The starting design is a 118-residue nanobody modelled against a bacterial VOC domain-containing protein.

Target sequence: MKIKGIVWLGTRTDRFEQMTDFCRDLLGLSQRLLEPGFAVFDLPNGDVLEVFGPQQSVNAFMDHPVAGFLVDDIAAARCEMEAKGIEFIVPIHGDFDDYRWTHFRAPDGFVYELTYSTSHPAIAE

Starting nanobody: QVQLVESGGGLVQAGGSLRLSCAASRSNIRRYRMGWYRQAPGKQRELVADISRAGRTKYADSVKGRFTIARDNAKNTAYLQMNSLKPEDTAVYYCNALVHPRRNIILWGQGTQVTVSS

Modelled complex:
Amino acid sequence: MKIKGIVWLGTRTDRFEQMTDFCRDLLGLSQRLLEPGFAVFDLPNGDVLEVFGPQQSVNAFMDHPVAGFLVDDIAAARCEMEAKGIEFIVPIHGDFDDYRWTHFRAPDGFVYELTYSTSHPAIAE
Amino acid sequence: QVQLVESGGGLVQAGGSLRLSCAASRSNIRRYRMGWYRQAPGKQRELVADISRAGRTKYADSVKGRFTIARDNAKNTAYLQMNSLKPEDTAVYYCNALVHPRRNIILWGQGTQVTVSS
């Protein structure tokens, strides 16, 4: 497998407004979306930061910030990692042709993400 | 937040052509799958065409060979070229963008009317 970078960060918090204000106003990140309990921020290099409120059922497993690794072939990367004993906690989600992701438990005991995105500069070239 | 505005609709005689535009603001469409849908009075909104981030296209059978979807990421605009228009193509045409694939969040424009007279 080829790791292309850490390109996604997700955080789940009961301090949703404070965290989204921090991202938008202090860090100056471009706000792609803001909905009740869900926000998406774009970084200039194509990376993404997402903020989840406590009422969101999506990513309910998140009790810490989760980093996502961009890979060039998510099915192959998962297969290789599973063969080496890495536990994956969800299926590979998403649209086969555009955007896919999954989550795994790393040796430090924390959950991380594998992601694939056709639009990220490290993939789109 | 991303906004989409359609333009280029109007009244046209059967057999004519129109080019619809969908201009985005506050984000670049290179990140999104873009689509055109239409809704005739009394009918459900239906897919007309879409174009992936990589440029792969899909068309409804009723428009294949007559309509062409395109994207121009530099101009932040998606297009629908409509040729050989028929009265049954009369509808409000909506542009959309898949702005968040994980959550399947789709943003819609306000729509532009296309009327094809016989």
């Amino acid at each position: 497998m080829k790791i292309k970078g850490i390109v996604w960060l997700g955080t789940r918090t009961d301090r949703f407004e404070q965290m989204t204000d921090f991202c938008r106003d202090l860090l100056g990140l471009s706000q792609r979306l803001l909905e009740p309990g869900f926000a998406v921020f774009d970084l200039p290099n194509g990376d993404v930061l997402e903020v989840f409120g406590p009422q969101q059922s999506v990513n309910a497993f998140m009790d810490h910030p989760v980093a996502g690794f961009l890979v060039d072939d998510i099915a192959a990367a998962r297969c290789e990692m599973e063969a080496k004993g890495i536990e994956f906690i969800v299926p590979i989600h998403g649209d086969f042709d555009d955007y896919r992701w999954t989550h795994f438990r790393a040796p430090d005991g924390f959950v991380y993400e594998l992601t694939y995105s056709t639009s990220h500069p490290a993939i789109a070239e | 937040q991303v906004q989409l505005v359609e333009s280029g609709g109007g009244l046209v005689q059967a057999g004519g052509s129109l080019r619809l535009s969908c201009a985005a603001s506050r984000s670049n469409i290179r990140r999104y799958r873009m689509g055109w849908y239409r809704q005739a009075p009394g009918k459900q909104r239906e897919l007309v065409a879409d174009i992936s981030r990589a440029g792969r296209t899909k068309y409804a059978d009723s428009v294949k060979g007559r309509f062409t979807i395109a994207r121009d990421n530099a101009k932040n605009t998606a297009y629908l070229q409509m040729n050989s228009l028929k009265p049954e193509d009369t509808a409000v045409y909506y542009c959309n963008a898949l702005v968040h694939p994980r959550r399947n969040i789709i943003l819609w424009g306000q729509g532009t009317q296309v009327t094809v007279s016989s």

All structures and binding effects here come from calculation, not experiment. Numbering runs sequentially along each chain rather than by an antibody scheme, and residues belong to the binder unless marked as the target's.

CDR3 lies across the target's strands, meeting hydrophobic W8, L33, F38, Y99 and W101 and acidic E50 and E113. CDR1 sits by target R32 and D42 and reaches the target's acidic loop at D95 and D98. CDR2 meets that same loop, along with target T118 and S119.

Problem: R53 lies against target D98 and hydrogen-bonds to its backbone and to target T118 and S119. R56 grazes target D97, while R103 contacts target F38, Q56 and V58. What do R53F, R56K and R103V do together?

Solution: Predicted affinity rises, and this design becomes the parent sequence. F53 rests on target D98 and S119, with a backbone hydrogen bond to D98. K56 forms a salt bridge with target D97, and V103 fits against target F38, Q56 and V58. The new ion pair or the nonpolar packing may help, but no single substitution can be credited.

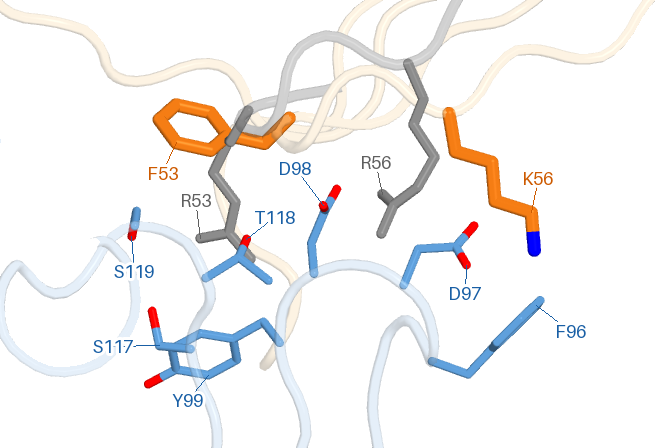
R53F and R56K near target D97, D98 and S119, with old side chains gray, new ones orange and target residues blue. The close-ups each come from a single predicted structure, whose polar contacts are dashed; the text counts only contacts that most of the models share.

Problem: A54 touches target T118 and makes a backbone hydrogen bond to target D98. How does A54E fare?

Solution: The calculation disfavors it, so A54 stays. Glutamate still touches target T118, but the backbone bond is lost. Negative charge beside an acidic loop may be a cost in this parent sequence.

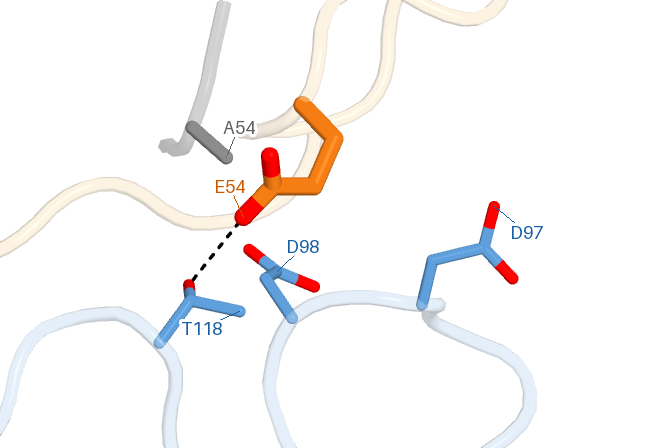
A54E beside target D97, D98 and T118.

Problem: R102 nestles among target W8, Y99 and W101, hydrogen-bonds to that tyrosine, and forms salt bridges with target E50 and E113. What follows from R102L?

Solution: Predicted affinity falls sharply, and R102 is kept. The nanobody can no longer be placed reliably. Leucine is hydrophobic, but probably lacks the reach and charge that this mixed aromatic and acidic site calls for.

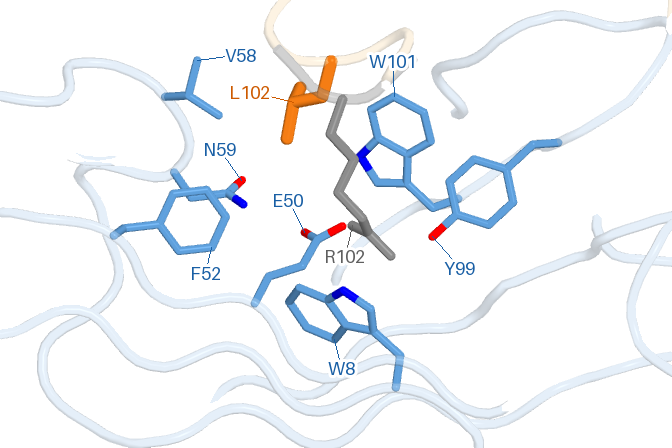
R102L among target W8, E50, Y99 and W101.

Problem: H100 leans on target L33, F38 and V40 and hydrogen-bonds to target E50. What is the effect of H100S?

Solution: It is predicted to strengthen binding and joins the parent sequence. Serine touches only target F38, while Y32 gains packing against target R32 and V99 gains a backbone hydrogen bond to it. R30 lets go of target S119. A smaller residue may allow the neighbouring backbone to settle against the target strand.

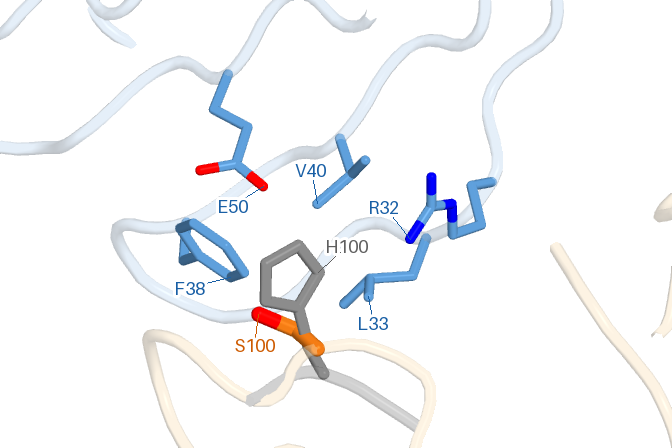
H100S with target R32, L33, F38 and E50.

Problem: S100 now touches target F38 alone. How does S100W compare?

Solution: It is strongly disfavored by the calculation, and serine remains. Tryptophan spreads over target R32, L33, F38, V40, V48 and Y99 and hydrogen-bonds to target E50. These contacts do not explain the loss, though crowding is a possibility. A larger footprint need not mean a better fit.

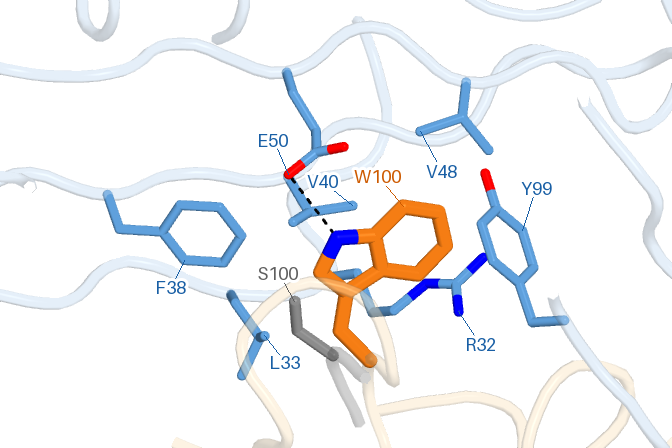
S100W amid target L33, F38, V40, V48 and E50.

Problem: R33 forms salt bridges with target D95 and D98. F53 lies on target D98, Y99 and S119, with a backbone bond to D98. What happens with R33N and F53M?

Solution: Predicted affinity holds about level, and the parent sequence stands. N33 only brushes target F96 and D98, M53 keeps the packing and backbone bond at target D98, and L98 gains contact with target F96. Either the lost salt bridges contribute little or other changes offset them.

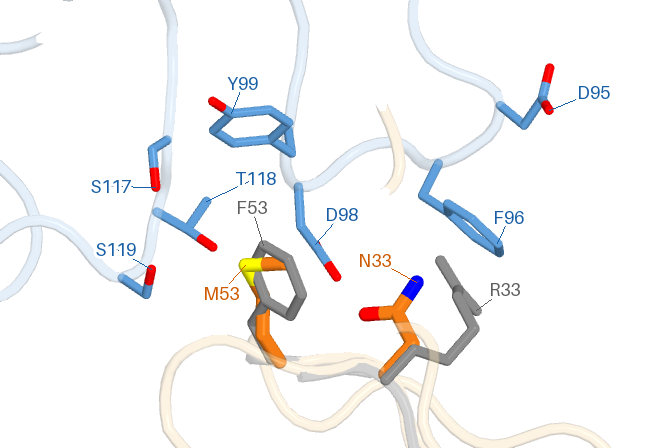
R33N and F53M near target D95, F96, D98 and S119.

Problem: R33 pairs with target D95 and D98. V99 touches target L33 and makes a backbone bond to target R32, and I105 rests on target L33, E35 and F38. What do R33T, V99I and I105S bring?

Solution: Together they are predicted to weaken binding, and none is retained. T33 trades the salt bridges for contact with target F96, I99 adds packing on target R32, and S105 just hydrogen-bonds to target E35. Lost hydrophobic cover at position 105 is a plausible cause, though this design does not isolate it.

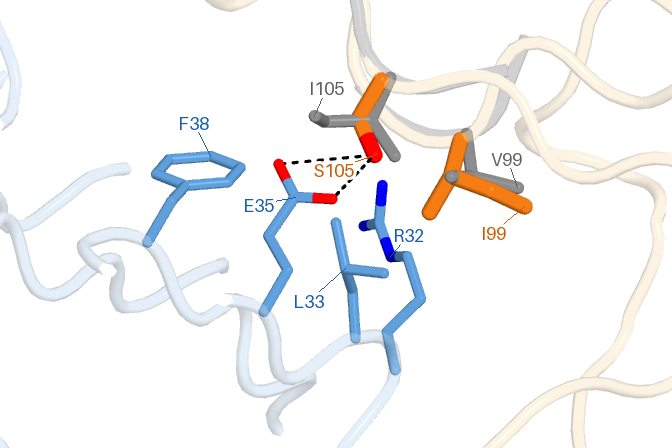
V99I and I105S beside target R32, L33, E35 and F38.

Problem: Y32 lies against target R32. Does Y32F, which removes its hydroxyl, change anything?

Solution: The calculation has no clear preference, and tyrosine stays. Phenylalanine makes the same contact, suggesting that the ring does the work in this parent sequence.

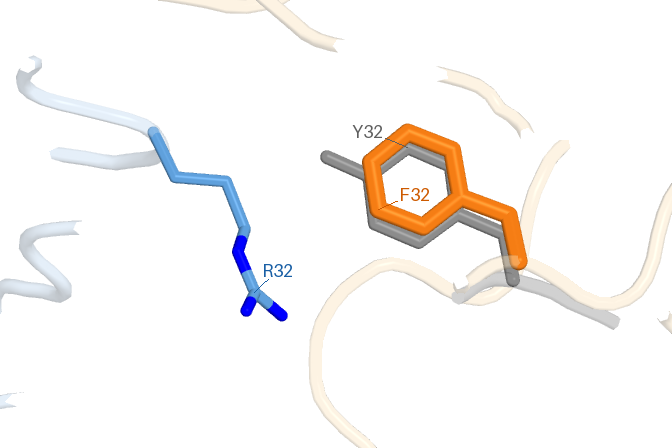
Y32F next to target R32.

Problem: R102 contacts the rings of target W8, Y99 and W101 and the carboxylates of target E50 and E113. How does the aromatic substitution R102F fare?

Solution: Predicted affinity drops steeply, so arginine remains. No dependable binding geometry emerges. As with leucine, the likely trouble is that the target's glutamates lose their positive partner.

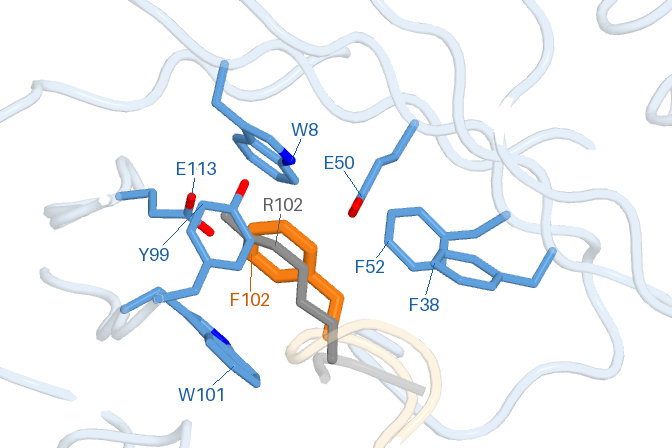
R102F among target W8, E50, W101 and E113.

Problem: R31 forms a salt bridge with target D42 but sits near the like charge of target R32. V99 touches target L33 and makes a backbone bond to target R32. What comes of R31Y with V99W?

Solution: The pair is predicted to weaken binding greatly and is set aside. Both new rings touch target R32, and W99 still reaches target L33. However, the salt bridge, the backbone bond and Y32's packing all disappear. The added bulk may pry the binder from this strand, with either substitution potentially responsible.

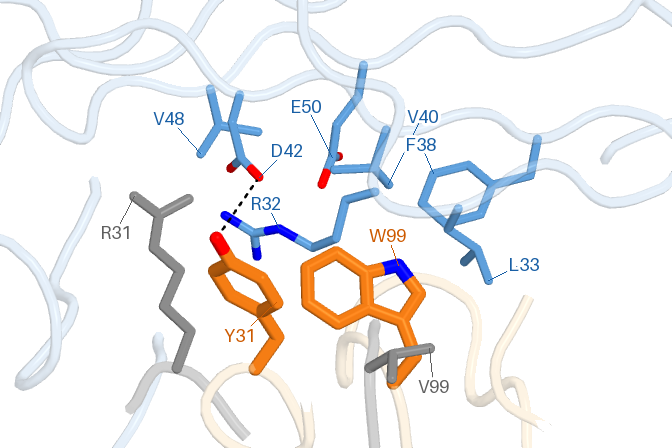
R31Y and V99W near target R32, L33 and D42.

Problem: S27 skims target R32 and D42, S100 touches target F38, and R102 occupies its aromatic site between target E50 and E113. What results from S27K, S100T and R102Y?

Solution: The calculation heavily disfavors this design, leaving the parent sequence unchanged. Its placement is too uncertain for contacts to be read. Given the earlier substitutions at 102, losing arginine could suffice, so little is learned about K27 or T100.

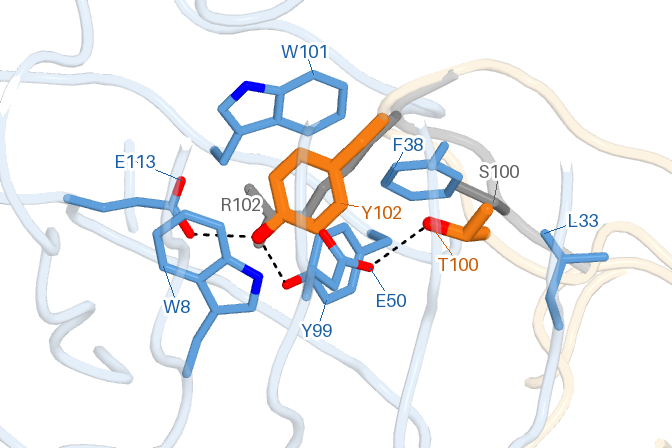
R102Y and S100T with target W8, F38, E50 and E113.

Problem: K56 forms a salt bridge with target D97. What does the reversion K56R do?

Solution: Predicted affinity is essentially unchanged, and lysine stays. Arginine also pairs with target D97 and packs against it, so either positive side chain seems to serve.

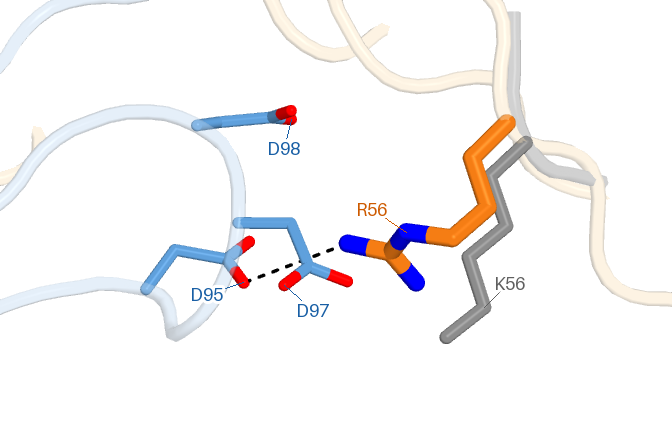
K56R beside target D95, D97 and D98.

Problem: S100 rests against target F38. What happens when S100G removes the side chain?

Solution: Predicted affinity falls, and serine is retained. Glycine hardly reaches target L33 or F38 and may make the loop more flexible. Taken with histidine and tryptophan, this suggests that a small side chain suits the position better than a large one or none.

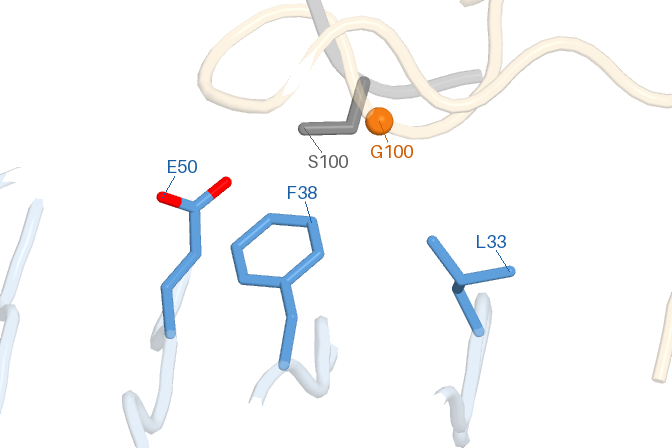
S100G near target L33, F38 and E50.

Problem: R31 still pairs with target D42 while lying close to target R32. How does the neutral substitution R31Q compare?

Solution: It is favored by the calculation and enters the parent sequence. Q31 has no lasting contact with the target. R33 gains a salt bridge to target D97, and Y32 loses its packing on target R32. Relief of charge repulsion may outweigh the ion pair given up.

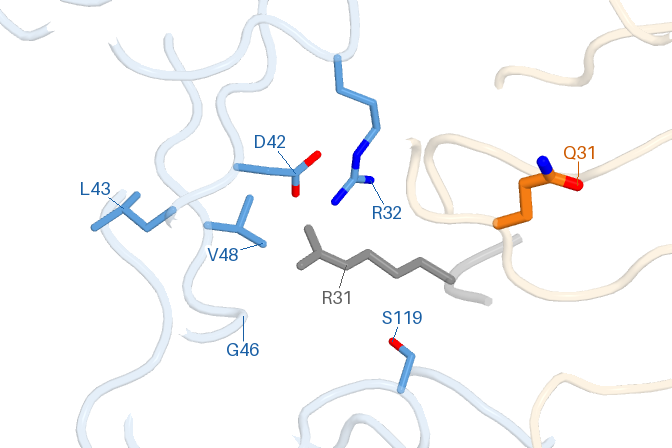
R31Q near target R32 and D42.

Problem: A54 still touches target T118 and makes its backbone bond to target D98. What does A54E do in the present parent sequence?

Solution: This time predicted affinity barely moves, and alanine is kept. E54 again lacks the backbone bond and lies near the like charge of target D98, but now hydrogen-bonds to target T118. That bond may offset the costs, a reminder that a substitution's effect can depend on its surroundings.

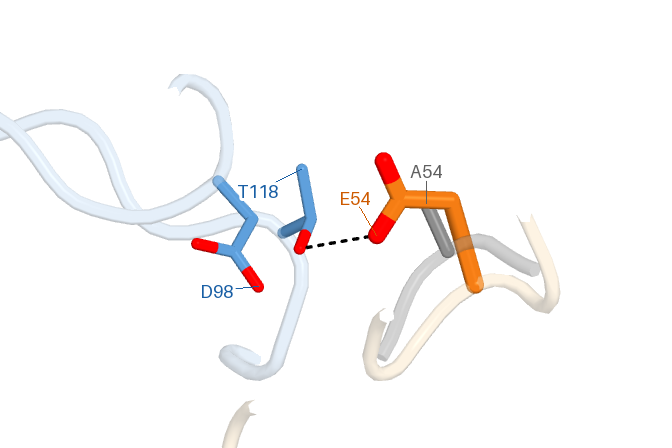
A54E beside target D98 and T118.

Problem: I29 leans on target R32, and V103 on target F38 and V58. What is the result of I29V with V103F?

Solution: The pair is predicted to strengthen binding, and both are carried forward. V29 scarcely meets target R32, whereas F103 extends across target F38, V40, E50, F52, Q56 and V58. R102 gains packing on target F52 and V58 while losing it on target Y99, and S100 leaves target F38. The ring plausibly fills a largely hydrophobic patch, although its effect cannot be separated from that of I29V.

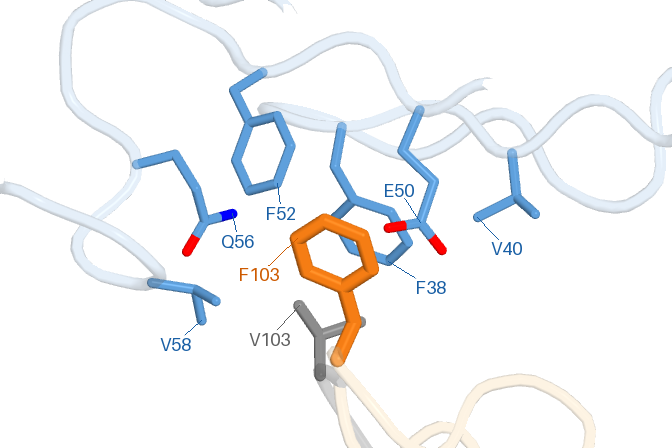
V103F among target F38, V40, F52 and V58.

This last design is the best overall, with a confidently modelled interface and predicted affinity far above the start. It carries I29V, R31Q, R53F, R56K, H100S and R103F.

Final nanobody: QVQLVESGGGLVQAGGSLRLSCAASRSNVRQYRMGWYRQAPGKQRELVADISFAGKTKYADSVKGRFTIARDNAKNTAYLQMNSLKPEDTAVYYCNALVSPRFNIILWGQGTQVTVSS

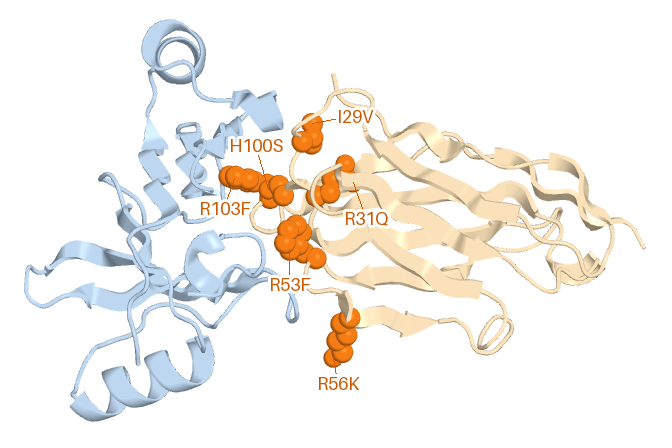
The final complex, with the target pale blue, the binder pale orange and side chains that differ from the start as orange spheres.

Above all, the predictions favor arginine at 102, lying among the target's aromatic rings and pairing with target E50 and E113. Around it they favor serine at 100 and hydrophobic side chains on the target's strands: V99 and I105 over target L33, and F103 over target F38, V40 and F52. The evidence for these hydrophobic positions comes only from combined substitutions.

At the target's acidic loop, the favored arrangement has lysine or arginine at 56 facing target D97, with F53 and A54 making backbone bonds to target D98. Near target R32, either tyrosine or phenylalanine serves at 32, and neutral glutamine is preferred to arginine at 31.

The predictions argue against leucine or aromatic rings at 102, bulk or glycine at 100, and large rings at 31 and 99 together. Glutamate at 54 is neutral at best.